The target is a GatB/YqeY domain-containing protein from the Terrabacteria group, possibly one domain of it: MEKAEQEIKILNEFLPQQLSAEELRVLVQEAVQESGASSMAEIGKVMGALMPKIRGRADGKQANQIVRELLGAE

The starting binder is a nanobody: QVQLVESGGGPVEAGGSLRLSCAASGRTDLIVDMAWFRQAPGKEREFLSVLKWVINKTSIADSVKGRFTMSRDPAKITVYLQMNGLKPEDTAVYYCAATEKVSARFRRSASDYEDWGQGTQVTVSS

Predicted starting complex, target first:
Amino acid sequence: MEKAEQEIKILNEFLPQQLSAEELRVLVQEAVQESGASSMAEIGKVMGALMPKIRGRADGKQANQIVRELLGAE
Amino acid sequence: QVQLVESGGGPVEAGGSLRLSCAASGRTDLIVDMAWFRQAPGKEREFLSVLKWVINKTSIADSVKGRFTMSRDPAKITVYLQMNGLKPEDTAVYYCAATEKVSARFRRSASDYEDWGQGTQVTVSS
């Protein structure tokens, strides 16, 4: 347990600067706007526009959840 | 962070039309939803319409559906409220509001909004 936590801390020191929750949300909104998506049927093109913007700087599952919230306003 | 300025209010005769504008400035990249409310003297603020900014989808309160429509101009970071068939009962101060919080639902409560304009007076005479 303590060893695993130490290994996680070391790995984080070598990653590029991580995005804050606010920074991630702004990038997600930009990707939705750039893709022209307005519904969940179009989530794939949003994720395609988004992933290059966040690669290595944010969790893709977290980003996907924000996208779903923005597109899920049915 | 976000400043909102309403315009386009004023006196109008019953049956007339007005178009209200609300221009946003400051941290407009944070805007998720924008909405119109109104407040008549002695009454609570009444929800009228909301626009989800990035997907450009709107919802209109039943009380004004068919008479009021909401739209946006993304180049000017501005939303509009087109009001047709105006009645004396529409006399109120009209407010623009914005929220930075993401939600799958359309937000209809005044407490859901963090940023507010100063309001523009609409007075409908009979």

The site comprises a helical face running from target E22 to Q33, a loop at A37 and S38, a helix end from R68 to L71, and the tail from G72 to E74. Both chains are numbered sequentially, without antibody conventions. All structures and binding effects here are computed, not measured. Each trial alters the template, meaning the best design so far.

## Trial 1: position 52

The first replacement is K to I at position 52, in CDR2, where the lysine rests against target A73. Predicted affinity falls sharply, and no reliable pose emerges. A short, branched hydrocarbon may lack the reach and polar tip that suit the target's tail.

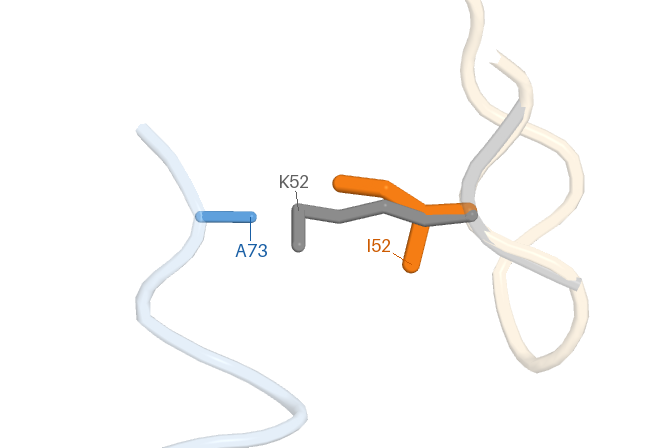
K to I at position 52 near target A73, overlaid on the template's pose, with the old side chain gray, the new one orange and target residues blue. Here and below, any dashes link polar atoms that lie close in one sampled model; the text goes by what most predictions agree on, which may be fewer bonds.

## Trial 2: positions 54 and 104

V to Y at position 54 accompanies A to K at position 104, in CDR3. The valine lies against target Q29 and V32, the alanine against G72. The model suggests lower affinity and cannot place the binder with confidence. Tyrosine may crowd the helix, though either replacement could be responsible.

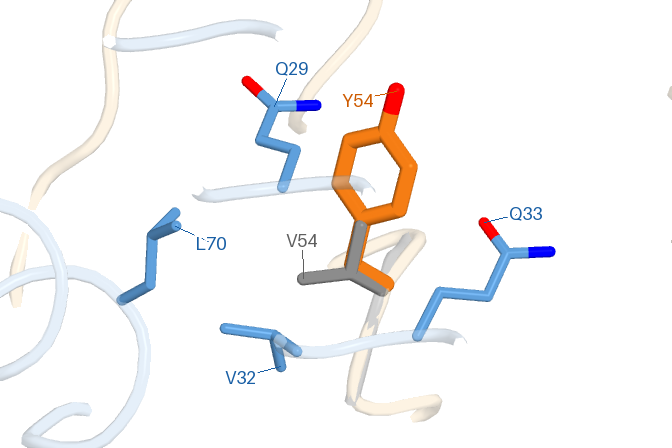
V to Y at position 54, overlaid on the template's pose, with target Q29, V32, Q33 and L70.

## Trial 3: positions 55 and 103

I to L at position 55 comes with S to R at position 103. The isoleucine contacts target S38, while the serine only grazes E69. The pair is expected to weaken the complex. The pose is uncertain, so contacts offer no explanation.

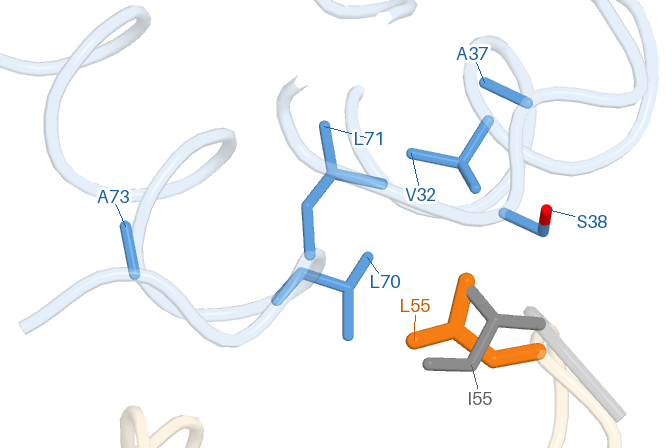
I to L at position 55, with target S38, L70 and L71 among its neighbours.

## Trial 4: positions 30 and 100

The replacements are L to N at position 30, in CDR1, and E to Q at position 100. Both original residues make backbone hydrogen bonds to target R25, and the leucine also leans on E22. The variant is predicted to bind far worse, with no dependable pose. Lost leucine packing is one possible cause.

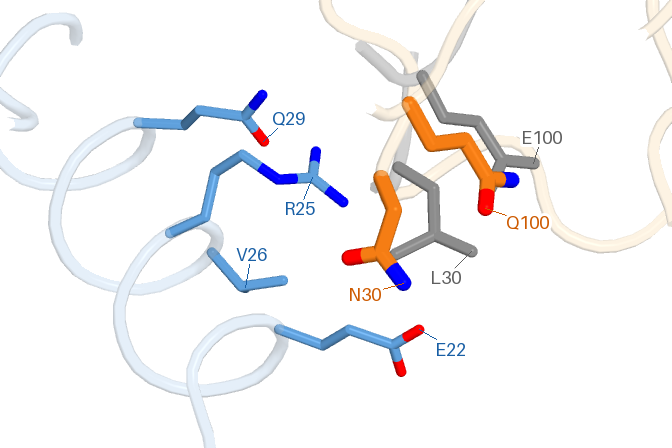
L to N at position 30 and E to Q at position 100, with target E22, R25, V26 and Q29.

## Trial 5: positions 27 and 30

R to T at position 27 joins L to S at position 30. The arginine forms a salt bridge with target E22, and the leucine contacts E22 and R25. The modelled complex is much weaker and its geometry unresolved. Two small polar residues probably supply too little charge or surface here.

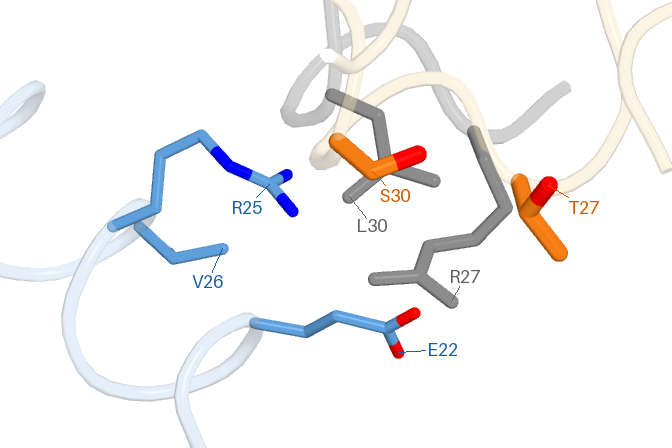
R to T at position 27 and L to S at position 30, with target E22, R25 and V26.

## Trial 6: positions 54 and 55

V to T at position 54 and I to P at position 55 alter neighbours that touch target Q29, V32 and S38. Computed affinity drops steeply, leaving no trustworthy pose. Threonine adds polarity and proline constrains the backbone, and either could disturb this hydrophobic pair.

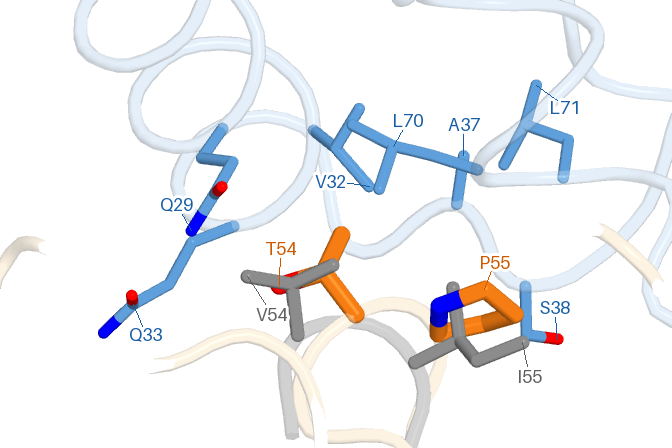
V to T at position 54 and I to P at position 55, overlaid on the template's pose, near target Q29, V32 and S38.

## Trial 7: positions 100 and 103

E to Q at position 100 is combined with S to Y at position 103. The glutamate's backbone bonds to target R25, and the serine brushes E69. The model suggests far lower affinity and settles on no clear arrangement. The two effects cannot be separated.

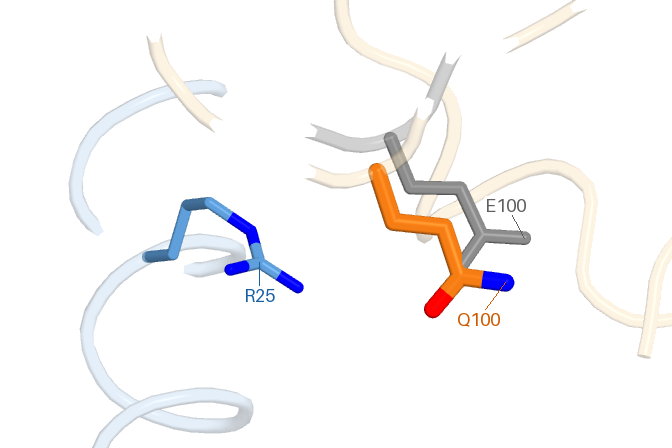
E to Q at position 100, beside target R25.

## Trial 8: positions 100 and 104

E to R at position 100 comes with A to R at position 104, at residues touching target R25 and G72 respectively. The pair is expected to strengthen the complex, and the variant becomes the template.

Binder R100 keeps the backbone bond to R25. R104 lies against target E69 and E74 and pairs backbone to backbone with A73 and E74. Binder K52 now rests on G72 and hydrogen-bonds to the backbone of E69 and G72. Added positive charge plausibly suits this acidic region, although this trial cannot apportion the credit.

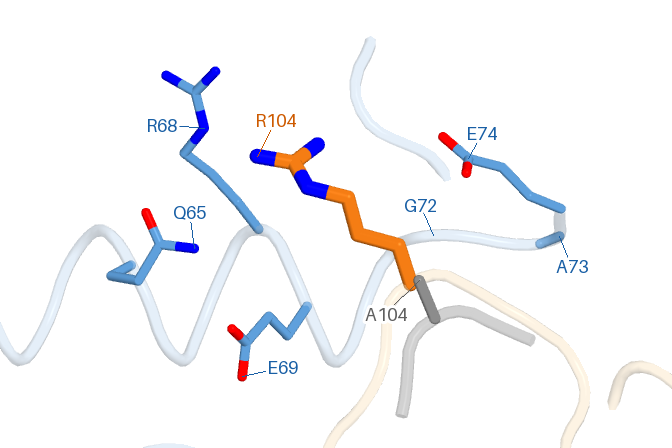
A to R at position 104, with target R68, E69 and G72 to E74.

## Trial 9: position 106

F to L at position 106 changes a CDR3 residue lying against target A73 and E74. The binder is predicted to bind far worse and has no convincing pose. The flat ring probably supports the tail in a way leucine cannot.

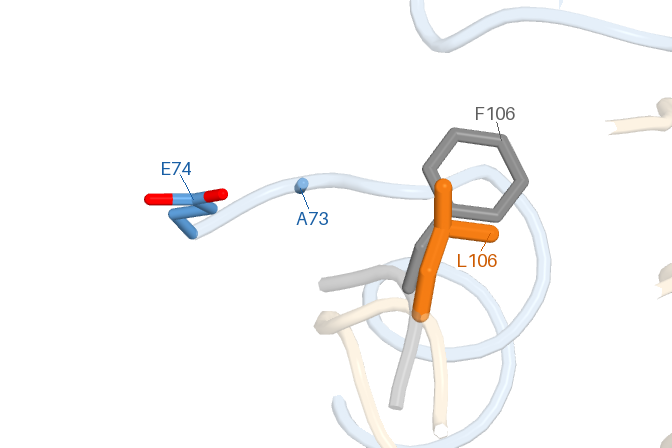
F to L at position 106, with target A73 and E74.

## Trial 10: positions 57 and 106

K to R at position 57 is paired with F to L at position 106. The lysine touches target S38 and hydrogen-bonds to its backbone, while the phenylalanine meets A73 and E74. The modelled complex is much weaker, its pose doubtful. Leucine alone has this effect, so little is learned about arginine.

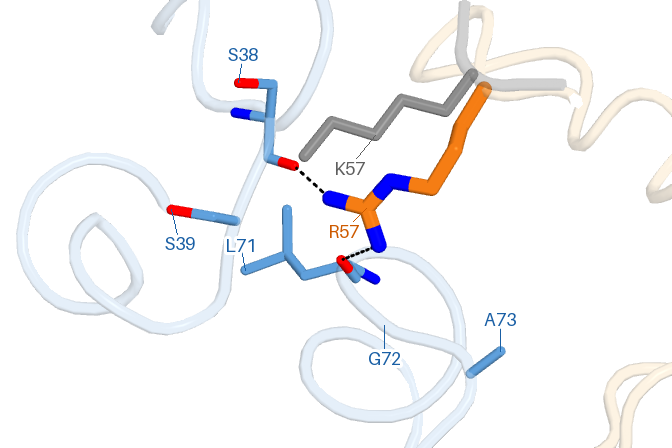
K to R at position 57, near target S38, S39 and A73.

## Trial 11: position 101

K to T at position 101 concerns a CDR3 residue with no persistent target contact. Predicted affinity improves, and the threonine enters the template. It makes no lasting contact either, so the interface does not explain the gain; an effect on loop shape is possible.

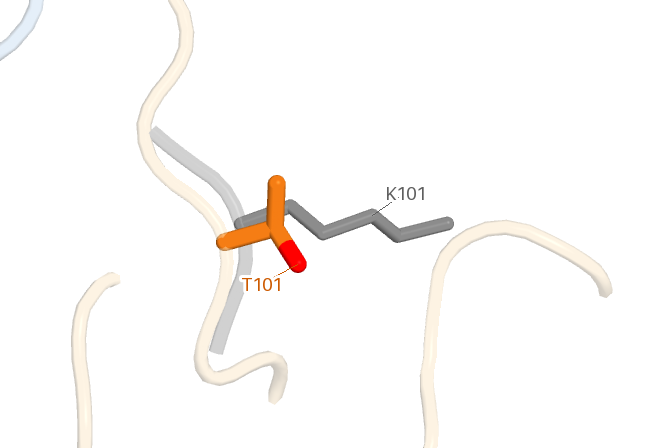
K to T at position 101, with no target residue close enough to draw.

## Trial 12: positions 54 and 55

V to F at position 54 accompanies I to M at position 55. In this template the valine contacts target Q29, V32 and Q33, and the isoleucine S38 and L71. The model suggests much lower affinity, without a secure pose. Both newcomers are hydrophobic, so size and shape probably matter too.

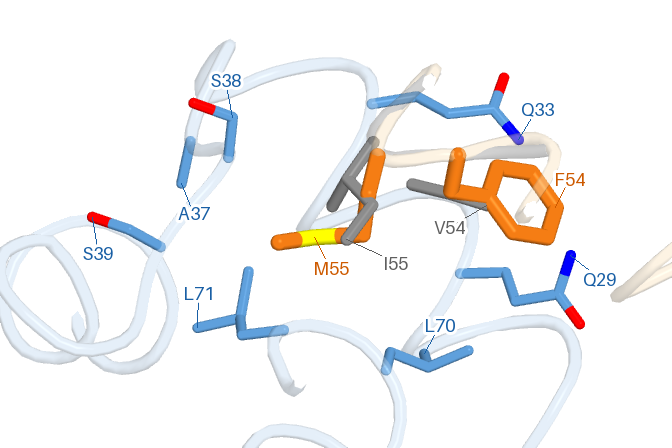
V to F at position 54 and I to M at position 55, overlaid on the template's pose, near target Q29, Q33, S38 and L71.

## Trial 13: positions 57 and 102

K to R at position 57 comes with V to A at position 102. The lysine bonds to the backbone of target S38, and the valine sits against R25, E69 and L70. The pair is expected to strengthen the complex, and both replacements are carried forward.

Binder R57 only skims S38 and A73, A102 retains E69 and L70, and R104 stops packing against E74. These thinner contacts do not explain the gain, though alanine might let the loop settle more comfortably.

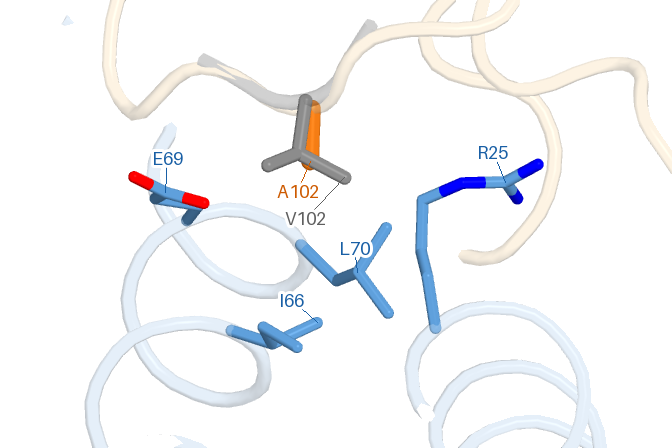
V to A at position 102, with target R25, I66, E69 and L70.

## Trial 14: position 100

R to Y at position 100 exchanges a residue whose backbone bonds to target R25. The variant is predicted to bind about equally well, and the template stands. The bond persists; binder R27 regains its salt bridge with E22, while V54 loses Q33. Positive charge at position 100 therefore seems dispensable.

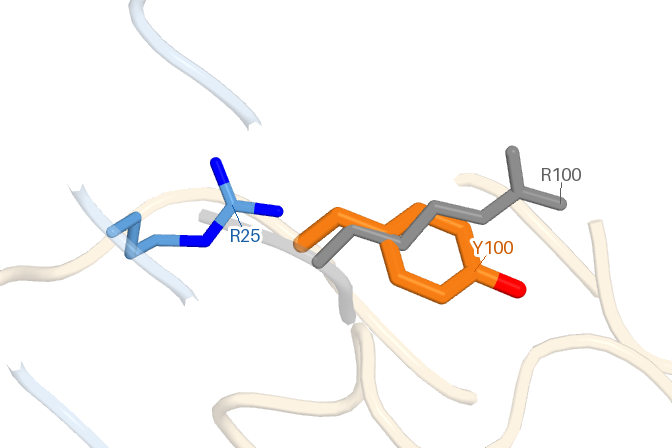
R to Y at position 100, beside target R25.

## Trial 15: positions 32 and 108

The replacements are V to L at position 32, in CDR1, and R to F at position 108, in CDR3. This binder valine presses on target R25, and the arginine scarcely reaches E74. The modelled complex is far weaker, with no reliable placement. Crowding at R25 or lost charge near the acidic tail could be responsible.

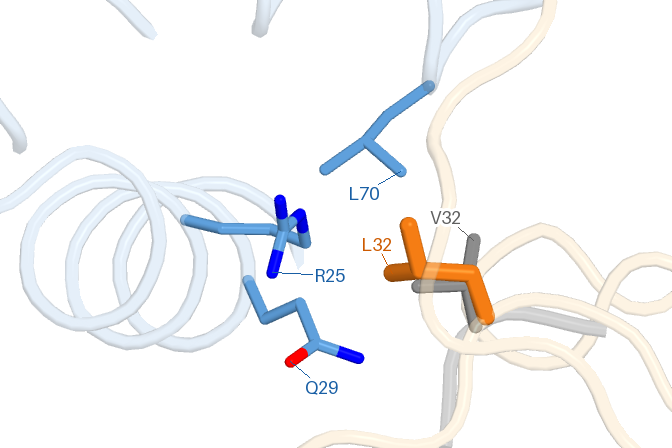
V to L at binder position 32, with target R25, Q29 and L70.

## Trial 16: position 100

R to Q at position 100 again alters the backbone partner of target R25. Computed affinity is reduced. Glutamine makes only a glancing contact with R25, and binder V54, A102 and R105 lose their packing on Q33, L70 and E74 respectively. Renewed contacts of R27 with E22 and R104 with E74 apparently do not compensate. Larger side chains may hold this backbone in place better.

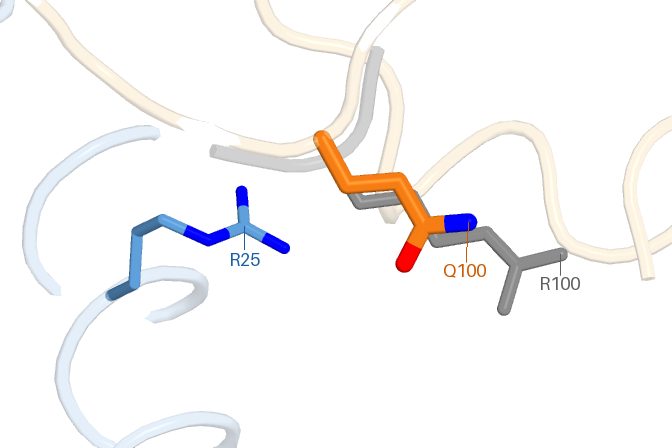
R to Q at position 100, beside target R25.

## Trial 17: position 57

R to N at position 57 changes a residue in faint contact with target S38 and A73. The model suggests far lower affinity and yields no firm pose. Such light contacts hardly account for this, but length or positive charge, shared by lysine and arginine, may matter.

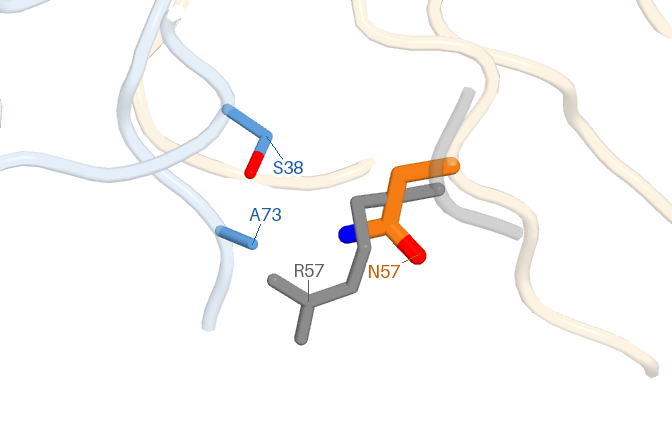
R to N at position 57, with target S38 and A73.

## Trial 18: position 100

R to E at position 100 restores the starting residue where the backbone bonds to target R25. This is expected to weaken the complex greatly, and the pose becomes uncertain. Arginine thus contributes, at least in this template. Glutamate is smaller than arginine or tyrosine, and its charge may be unwelcome at a largely acidic site.

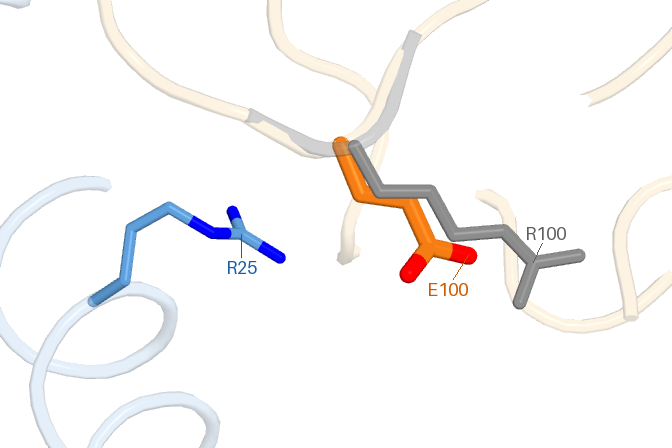
R to E at position 100, overlaid on the template's pose, beside target R25.

## Trial 19: positions 27 and 52

R to T at position 27 joins K to V at position 52. The arginine now only brushes target E22, whereas the lysine rests on G72 and bonds to the backbone of E69 and G72. The variant is predicted to bind far worse, with no credible pose. Losing lysine is the likelier cause, since isoleucine there is damaging by itself.

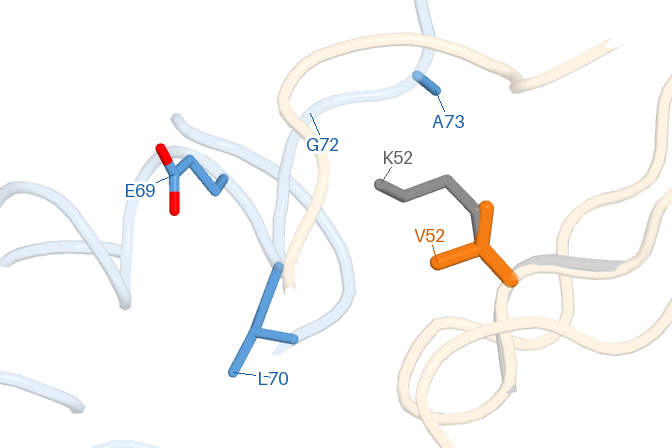
K to V at position 52, overlaid on the template's pose, with target E69, L70, G72 and A73.

## What the target wants

The best design is that of trial 13, carrying R57, R100, T101, A102 and R104. It is predicted to bind far better than the starting nanobody, through a confidently modelled interface.

Its sequence is: QVQLVESGGGPVEAGGSLRLSCAASGRTDLIVDMAWFRQAPGKEREFLSVLKWVINRTSIADSVKGRFTMSRDPAKITVYLQMNGLKPEDTAVYYCAATRTASRRFRRSASDYEDWGQGTQVTVSS

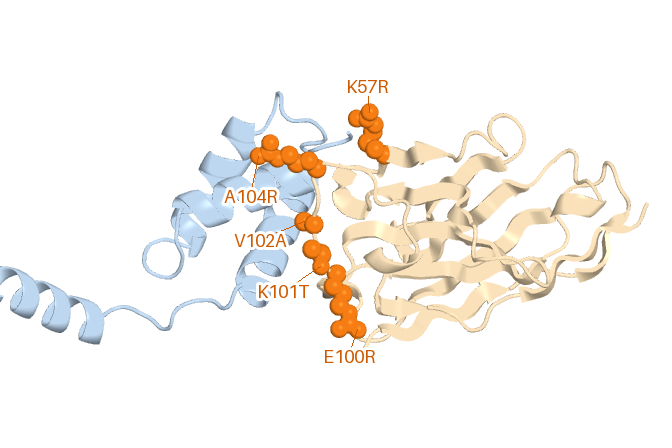
The whole final complex, with the target pale blue, the binder pale orange and side chains differing from the start as orange spheres.

Along the target's E22 to Q33 helix and neighbouring S38 and L71, the predictions favor keeping the binder's aliphatic L30, I31, V32, V54 and I55. At the helix end and tail, they favor K52 for hydrogen bonds to the target backbone, R104 and R105 against the acidic residues, and an aromatic F106. Binder R104 is accommodated despite the like charge of nearby target R68.

They also favor arginine or tyrosine at position 100, threonine at 101 and a long basic residue at 57, with a small alanine at 102 accepted alongside R57. The clearest things to avoid are isoleucine at 52, asparagine at 57, glutamate or glutamine at 100, and leucine at 106. Polar residues at 30 and aromatics at 54 also look unfavorable, although these appear only in paired replacements.